The target is tRNA-specific adenosine deaminase.

Target sequence: MEKSKAEVWMRAALAEAKKASLADEVPVGAVVVLDDEIISSAHNEVEALNDATAHAEILAIRRAGEKLAAWRLSEASLFVTLEPCTMCIGACVLSRIKNLYFGAYDERQGAVGSIYDLSNHEQLPKSINVYPEVLAEESARLLREFFGGIRGKR

Starting binder sequence: MSAEQYVAQIARFMERKLGRPLSDEQLARVRALVEAAELQERRRMLAVANNGGNPDLIEGPGAEEFADLFAELEAEMR

A model of the two together, with the target as the first chain:
């Protein structure tokens, strides 16, 4: 995929992340792309849904499956503004996502290069390509502003 | 991750792509490159390894240097 196209899709994920911020959610957004079209969009809704699993990636994958009437997202790409955690990289592998693009690394919970890399598990076939740091500075800025605002409310 | 953890993860991706284990000498070359690298360079090396040695869309220090090493090791195994 061309760099300029990857950035277009990541900007769409960033727009979702901004919606999360406005709803007082951690500002993580995701889009699933297939055949040069966004087939699903989502953002973090953990607080809104009282659901610890309502991460942007999980919601985007579910919505893509619903749109396609299929659980295999085999040629699709996932764009997410923050490095996936353990749960979300597992969902990417299980759903057969072909390419994962992410923005900023997550030192605290990132499972695709920060804490460890579960896309490289011995017992799972290697099936997902990973492209980090797509518009990473914009993603990181959004997170810093969100957590800086919380810290300032004290 | 530690440098040692990056080396282990990178080597695993390389061996999966190459279909056989790296020799001790080949692993030592990978280790030397990773140990000399800064954190963001190591992260990019890992991402290039994940993609079979292809640095496309993985820009910045470390990516091309590791891709060159990967290609060199691949050629040695033919």

All structures and binding outcomes here are computed predictions, and none has been measured experimentally.

## Mutant 1

The binder substitutions Gln40Arg and Leu57Arg give a poorer predicted binder than the starting design. Gln40 originally hydrogen-bonds to target Glu133, while Leu57, in a loop, rests against target Met1, Lys3, Tyr101 and Tyr131. The mutant cannot be placed reliably, so its contacts are unknown. Arginine may be unwelcome beside the positive Lys3, though either substitution could be responsible.

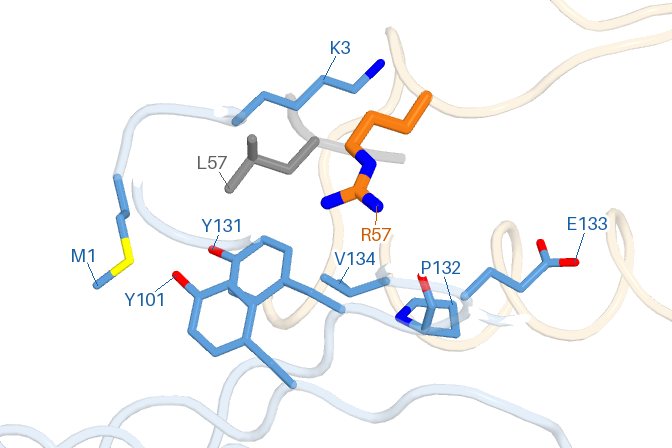
Leu57Arg overlaid on the starting pose near target Met1, Lys3, Tyr101 and Tyr131, with the old side chain gray, the new one orange and target residues blue. In every panel, a dashed line is a polar contact in that particular model; the description keeps to bonds found in a majority of the models.

## Mutant 2

With Arg16Glu and Arg43Ser, predicted affinity is lower. Arg16, in the binder's first helix, hydrogen-bonds to target Asn120 and the Leu124 backbone. Arg43, in the third helix, lies against target Tyr105, forms a salt bridge with Glu107 and hydrogen-bonds to Ser114. No dependable pose emerges, plausibly because neither replacement offers arginine's reach or positive charge.

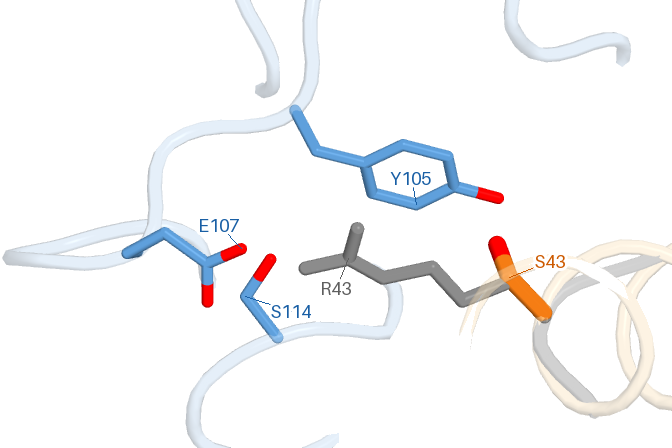
Arg43Ser overlaid on the starting pose beside target Tyr105, Glu107 and Ser114.

## Mutant 3

Combining Tyr6Glu, Leu57Ala and Glu59His brings a predicted loss. The binder gives up Tyr6, which hydrogen-bonds to the target's Gly113 backbone, most of the Leu57 side chain, and Glu59, the salt-bridge partner of target Lys3. Any of these could matter, and the resulting complex is too uncertain to interpret.

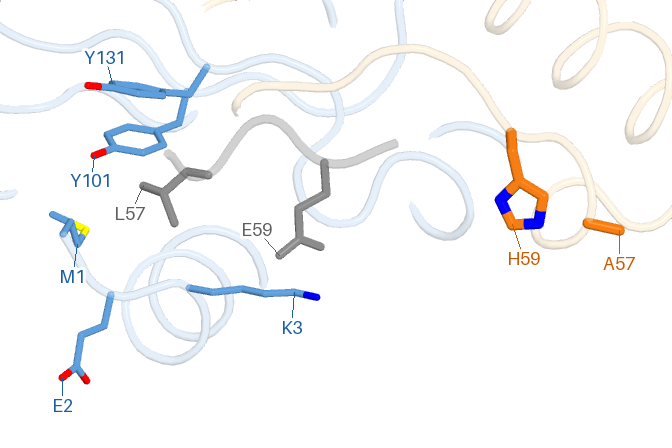
Leu57Ala and Glu59His overlaid on the starting pose near target Lys3, Tyr101 and Tyr131.

## Mutant 4

Arg43Leu alone scores below the starting design in predicted binding. Leucine could in principle still cover target Tyr105, but it cannot pair with Glu107 or hydrogen-bond to Ser114. The binder no longer has a convincing pose, suggesting that hydrophobic bulk is not enough here.

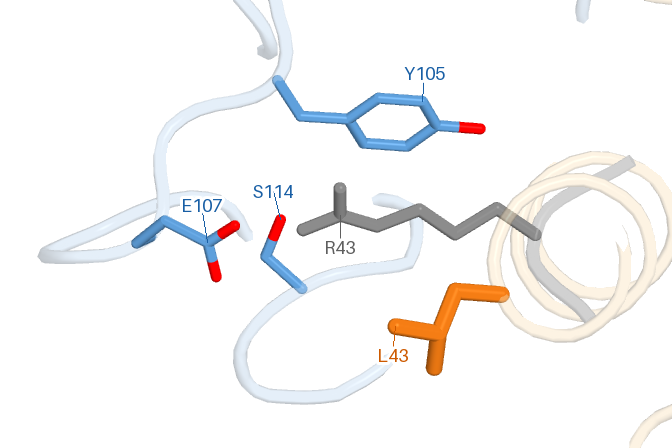
Arg43Leu overlaid on the starting pose with target Tyr105, Glu107 and Ser114.

## Mutant 5

For Arg43Glu, the predicted effect is negative. The binder's placement is again unresolved, but the substitution would put a negative charge where arginine pairs with target Glu107, and like charges repel. Together with the leucine result, this points to a need for a long, positive side chain.

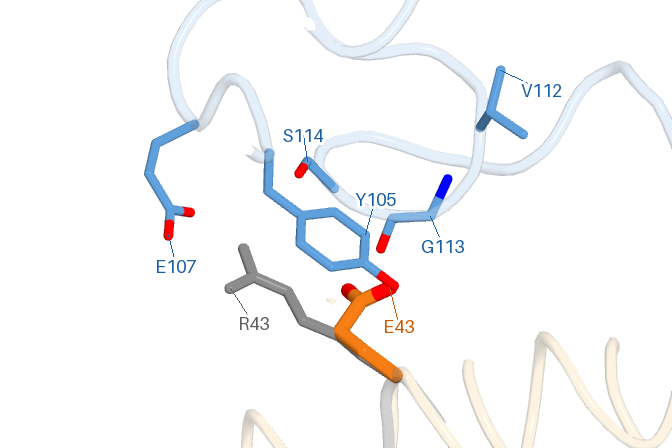
Arg43Glu overlaid on the starting pose near target Tyr105, Glu107 and Ser114.

## Mutant 6

Gln40Met leaves predicted affinity about the same. Methionine trades the hydrogen bond to target Glu133 for packing against Glu133 and Tyr105. Elsewhere, binder Asp56 gains packing and a hydrogen bond with target Tyr131, while binder Asn51 loses its bond to the target's Val130 backbone. These changes may offset each other, and the starting design remains the best design so far.

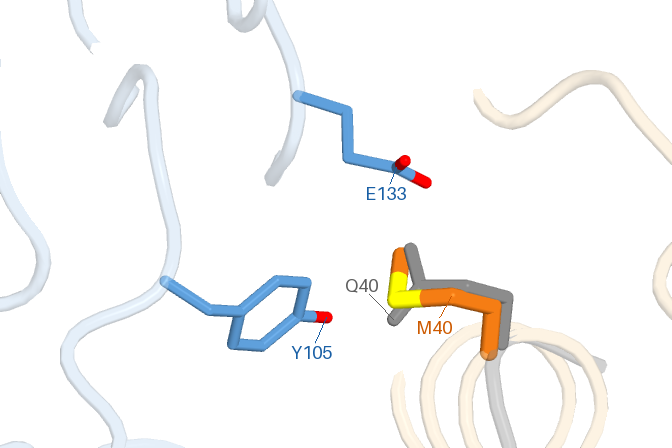
Gln40Met beside target Tyr105 and Glu133.

## Mutant 7

The mutant carrying Arg16His, Leu39His and Gln40Val is a poorer predicted binder, with no trustworthy pose. Histidine may be too short to reproduce Arg16's bonds to target Asn120 and Leu124, and valine's side chain cannot hydrogen-bond to Glu133. Binder Leu39 only grazes target Glu107, so its contacts say little about its share of the loss.

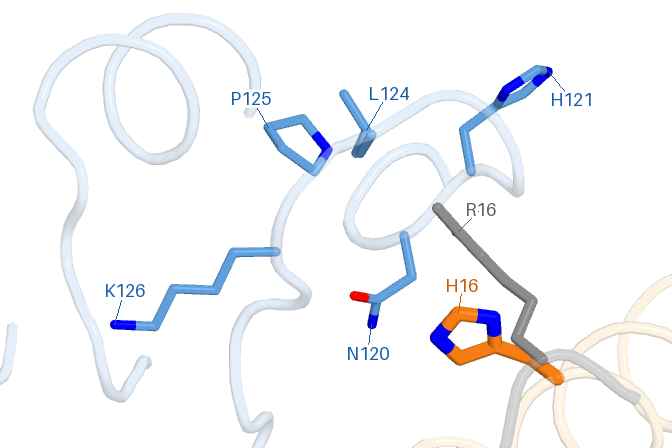
Arg16His near target Asn120, Leu124 and Lys126.

## Mutant 8

Asn51Ser with Glu59Asp lowers predicted affinity. Binder Asn51 bonds to the backbone of target Val130 and leans on Tyr131, both in a strand, while Glu59 pairs with target Lys3. The replacements stay polar but are shorter, so they may fall short of these partners. The modelled complex is too doubtful to confirm this.

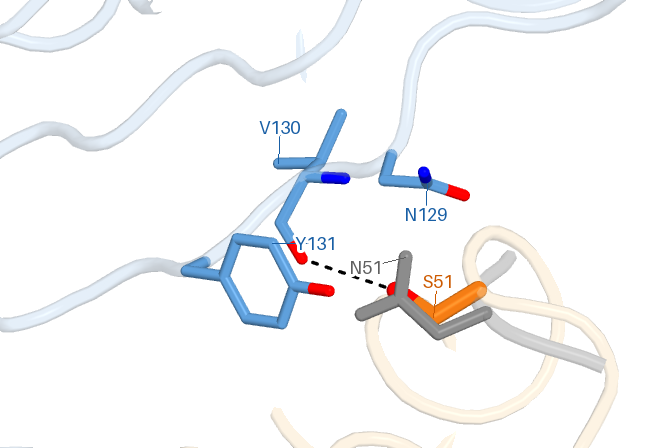
Asn51Ser beside target Asn129, Val130 and Tyr131.

## Mutant 9

Phe13Ala and Ala47Phe together produce a predicted loss. The first removes a binder ring that lies against target Asn120 and Lys126. The second adds a ring where a small methyl group meets target Pro132. A gap at one site or crowding at the other could explain why no reliable pose is found.

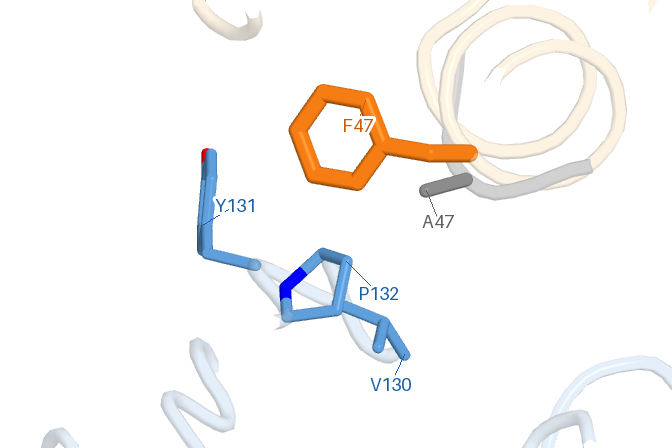
Ala47Phe near target Val130, Tyr131 and Pro132.

## Mutant 10

Predicted binding with Tyr6Leu, Ala47Val and Leu57Ala falls below that of the starting design. Leucine lacks the hydroxyl Tyr6 can offer to target Gly113, valine adds bulk beside target Pro132, and alanine offers less surface to target Tyr101 and Tyr131. The binder's position is uncertain, and the effects cannot be separated.

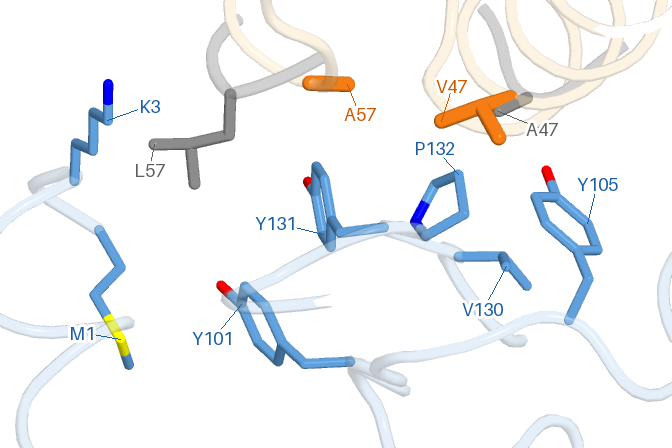
Leu57Ala and Ala47Val overlaid on the starting pose near target Tyr101, Tyr131 and Pro132.

## Mutant 11

Arg12Leu, Phe13Tyr and Phe66Met yield a better predicted binder, and all are carried forward. Tyr13 keeps the ring's contact with target Asn120, though not Lys126, and adds hydrogen bonds to Asp117 and Ser119. Leu12 gives up arginine's contacts with target Asn120 and merely brushes Glu122. Position 66, in the fourth helix, has no lasting target contact before or after. The new hydroxyl is an attractive explanation, but it is not tested alone.

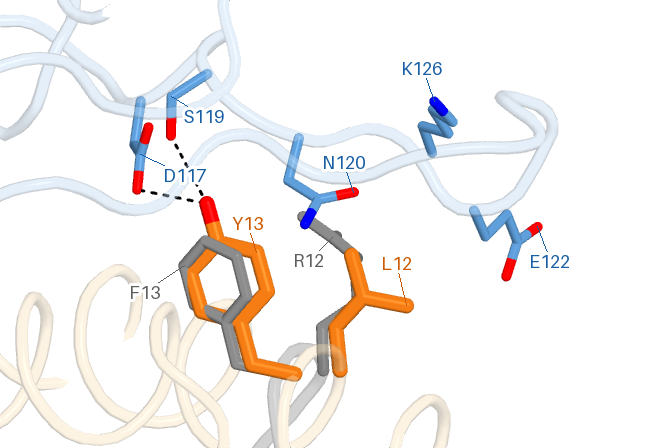
Phe13Tyr and Arg12Leu with target Asp117, Ser119, Asn120, Glu122 and Lys126.

## Mutant 12

Adding Gln9Asn and Arg16Lys raises predicted affinity greatly, making this the best design so far. In mutant 11, Gln9 rests on target Asp117, whereas Asn9 hydrogen-bonds to Asn120. Lys16 keeps arginine's bonds to target Asn120 and the His121 and Leu124 backbones, and also lies against Lys126. Lysine's compact amino group suits a cluster of backbone carbonyls.

Binder Leu12 and Tyr13 gain packing on target Asn120 and Lys126 respectively, suggesting that the first helix sits more snugly on this loop. The gain comes even though binder Arg43 loses its bond to target Ser114 and binder Arg44 its salt bridge to Glu133.

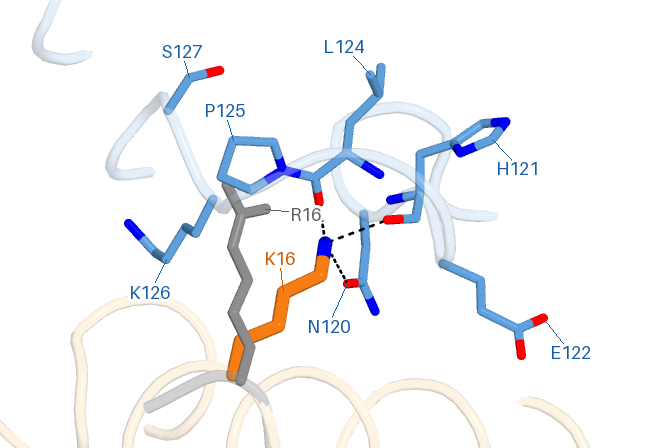
Arg16Lys near target Asn120, His121, Leu124 and Lys126.

## Mutant 13

Asn9Gln with Asn51Asp is a far poorer predicted binder than mutant 12, and no credible pose remains. Restoring glutamine may disturb position 9's bonding to target Asn120. Aspartate at 51 cannot donate a side-chain hydrogen bond to the target's Val130 backbone and brings a charge next to Tyr131. Either could contribute.

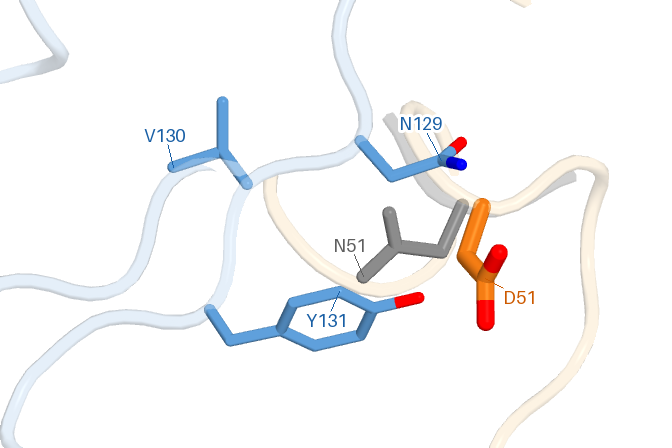
Asn51Asp beside target Asn129, Val130 and Tyr131.

## Mutant 14

Asn9Leu and Leu46Phe cause a large predicted loss. Leucine resembles asparagine in size but has no amide to offer target Asn120. Binder Leu46 only skims target Gly113 and Asp117, and a rigid ring may not fit there. Without a dependable pose, both explanations are tentative.

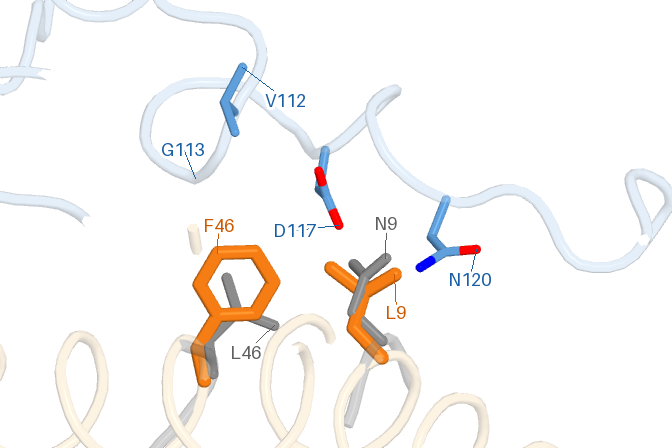
Leu46Phe and Asn9Leu near target Gly113, Asp117 and Asn120.

## Mutant 15

Leu57Ile has a positive predicted effect and joins the best design so far. Leucine in mutant 12 touches target Lys3 and Tyr131, and isoleucine reaches Tyr101 as well. Neighboring binder Asp56 now packs and hydrogen-bonds with target Tyr131. Branching closer to the backbone may seat this loop better. The Asp56 contacts also appear in mutant 6 without a gain, so they may not be the whole reason.

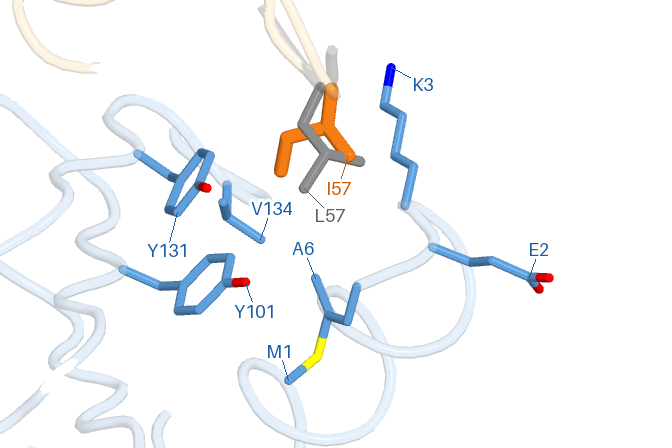
Leu57Ile among target Lys3, Tyr101 and Tyr131.

## Mutant 16

With Asn51Phe and Asp56Glu, predicted affinity is much lower than for mutant 15. Phe51 touches target Tyr131 as asparagine does, but the longer Glu56 lets go of Tyr131 and only just reaches target Glu2 and Lys3. Binder Tyr13 and Asn50 also lose contacts with target Lys126. New contacts from binder Lys16 to target Ser127 and from Asn50 to target Asn129 apparently do not compensate.

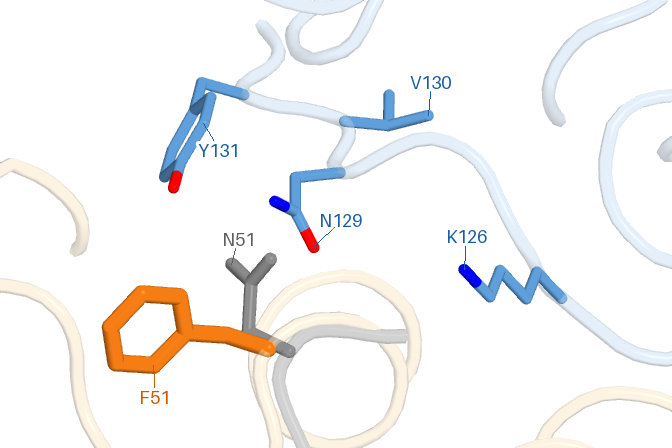
Asn51Phe near target Lys126, Asn129, Val130 and Tyr131.

## Mutant 17

Lys16Arg plus Leu46Asp scores far below mutant 15 in predicted binding, leaving the pose undetermined. Arginine makes the same hydrogen bonds as Lys16 in mutant 11, so its return seems unlikely to explain everything. Aspartate at 46 would sit near target Asp117 and may be repelled, though neither substitution is isolated.

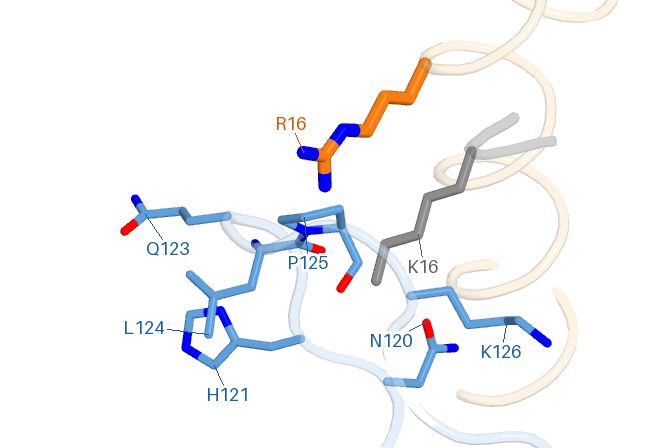
Lys16Arg overlaid on the earlier design's pose near target Asn120, His121, Leu124 and Lys126.

## The final design

Mutant 15 is the best overall, a far better predicted binder than the start, with a confidently modelled interface. It carries Gln9Asn, Arg12Leu, Phe13Tyr, Arg16Lys, Leu57Ile and Phe66Met.

Final binder sequence: MSAEQYVANIALYMEKKLGRPLSDEQLARVRALVEAAELQERRRMLAVANNGGNPDIIEGPGAEEMADLFAELEAEMR

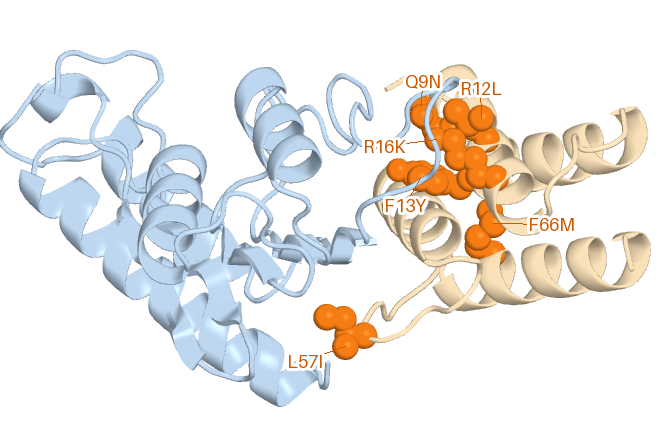
The final complex, with the target pale blue, the binder pale orange and side chains that differ from the start as orange spheres.

## What the target wants

Along the target loop from Asp117 to Lys126, the predictions favor well-fitted hydrogen-bonding side chains: binder Asn9 for Asn120, Tyr13 for Asp117 and Ser119, and Lys16 for the loop's backbone. Binder Leu12 adds packing. These residues arrive in groups, so their individual worth is uncertain.

Single substitutions give the firmest guidance. The predictions favor arginine at binder position 43, facing target Tyr105 and Glu107, over leucine or glutamate. They prefer isoleucine to leucine at 57, against target Lys3, Tyr101 and Tyr131, and accept glutamine or methionine at 40.

The favored design also keeps Met1 and Tyr6 by target Gly113, a small Ala47 against target Pro132, Asn50 and Asn51 along the target strand, Asp56 on target Tyr131 and Glu59 paired with target Lys3. On the weaker evidence of combined substitutions, the predictions argue against added bulk at 47, a ring or negative charge at 46, alanine or arginine at 57, and resizing the polar residues at 51, 56 and 59.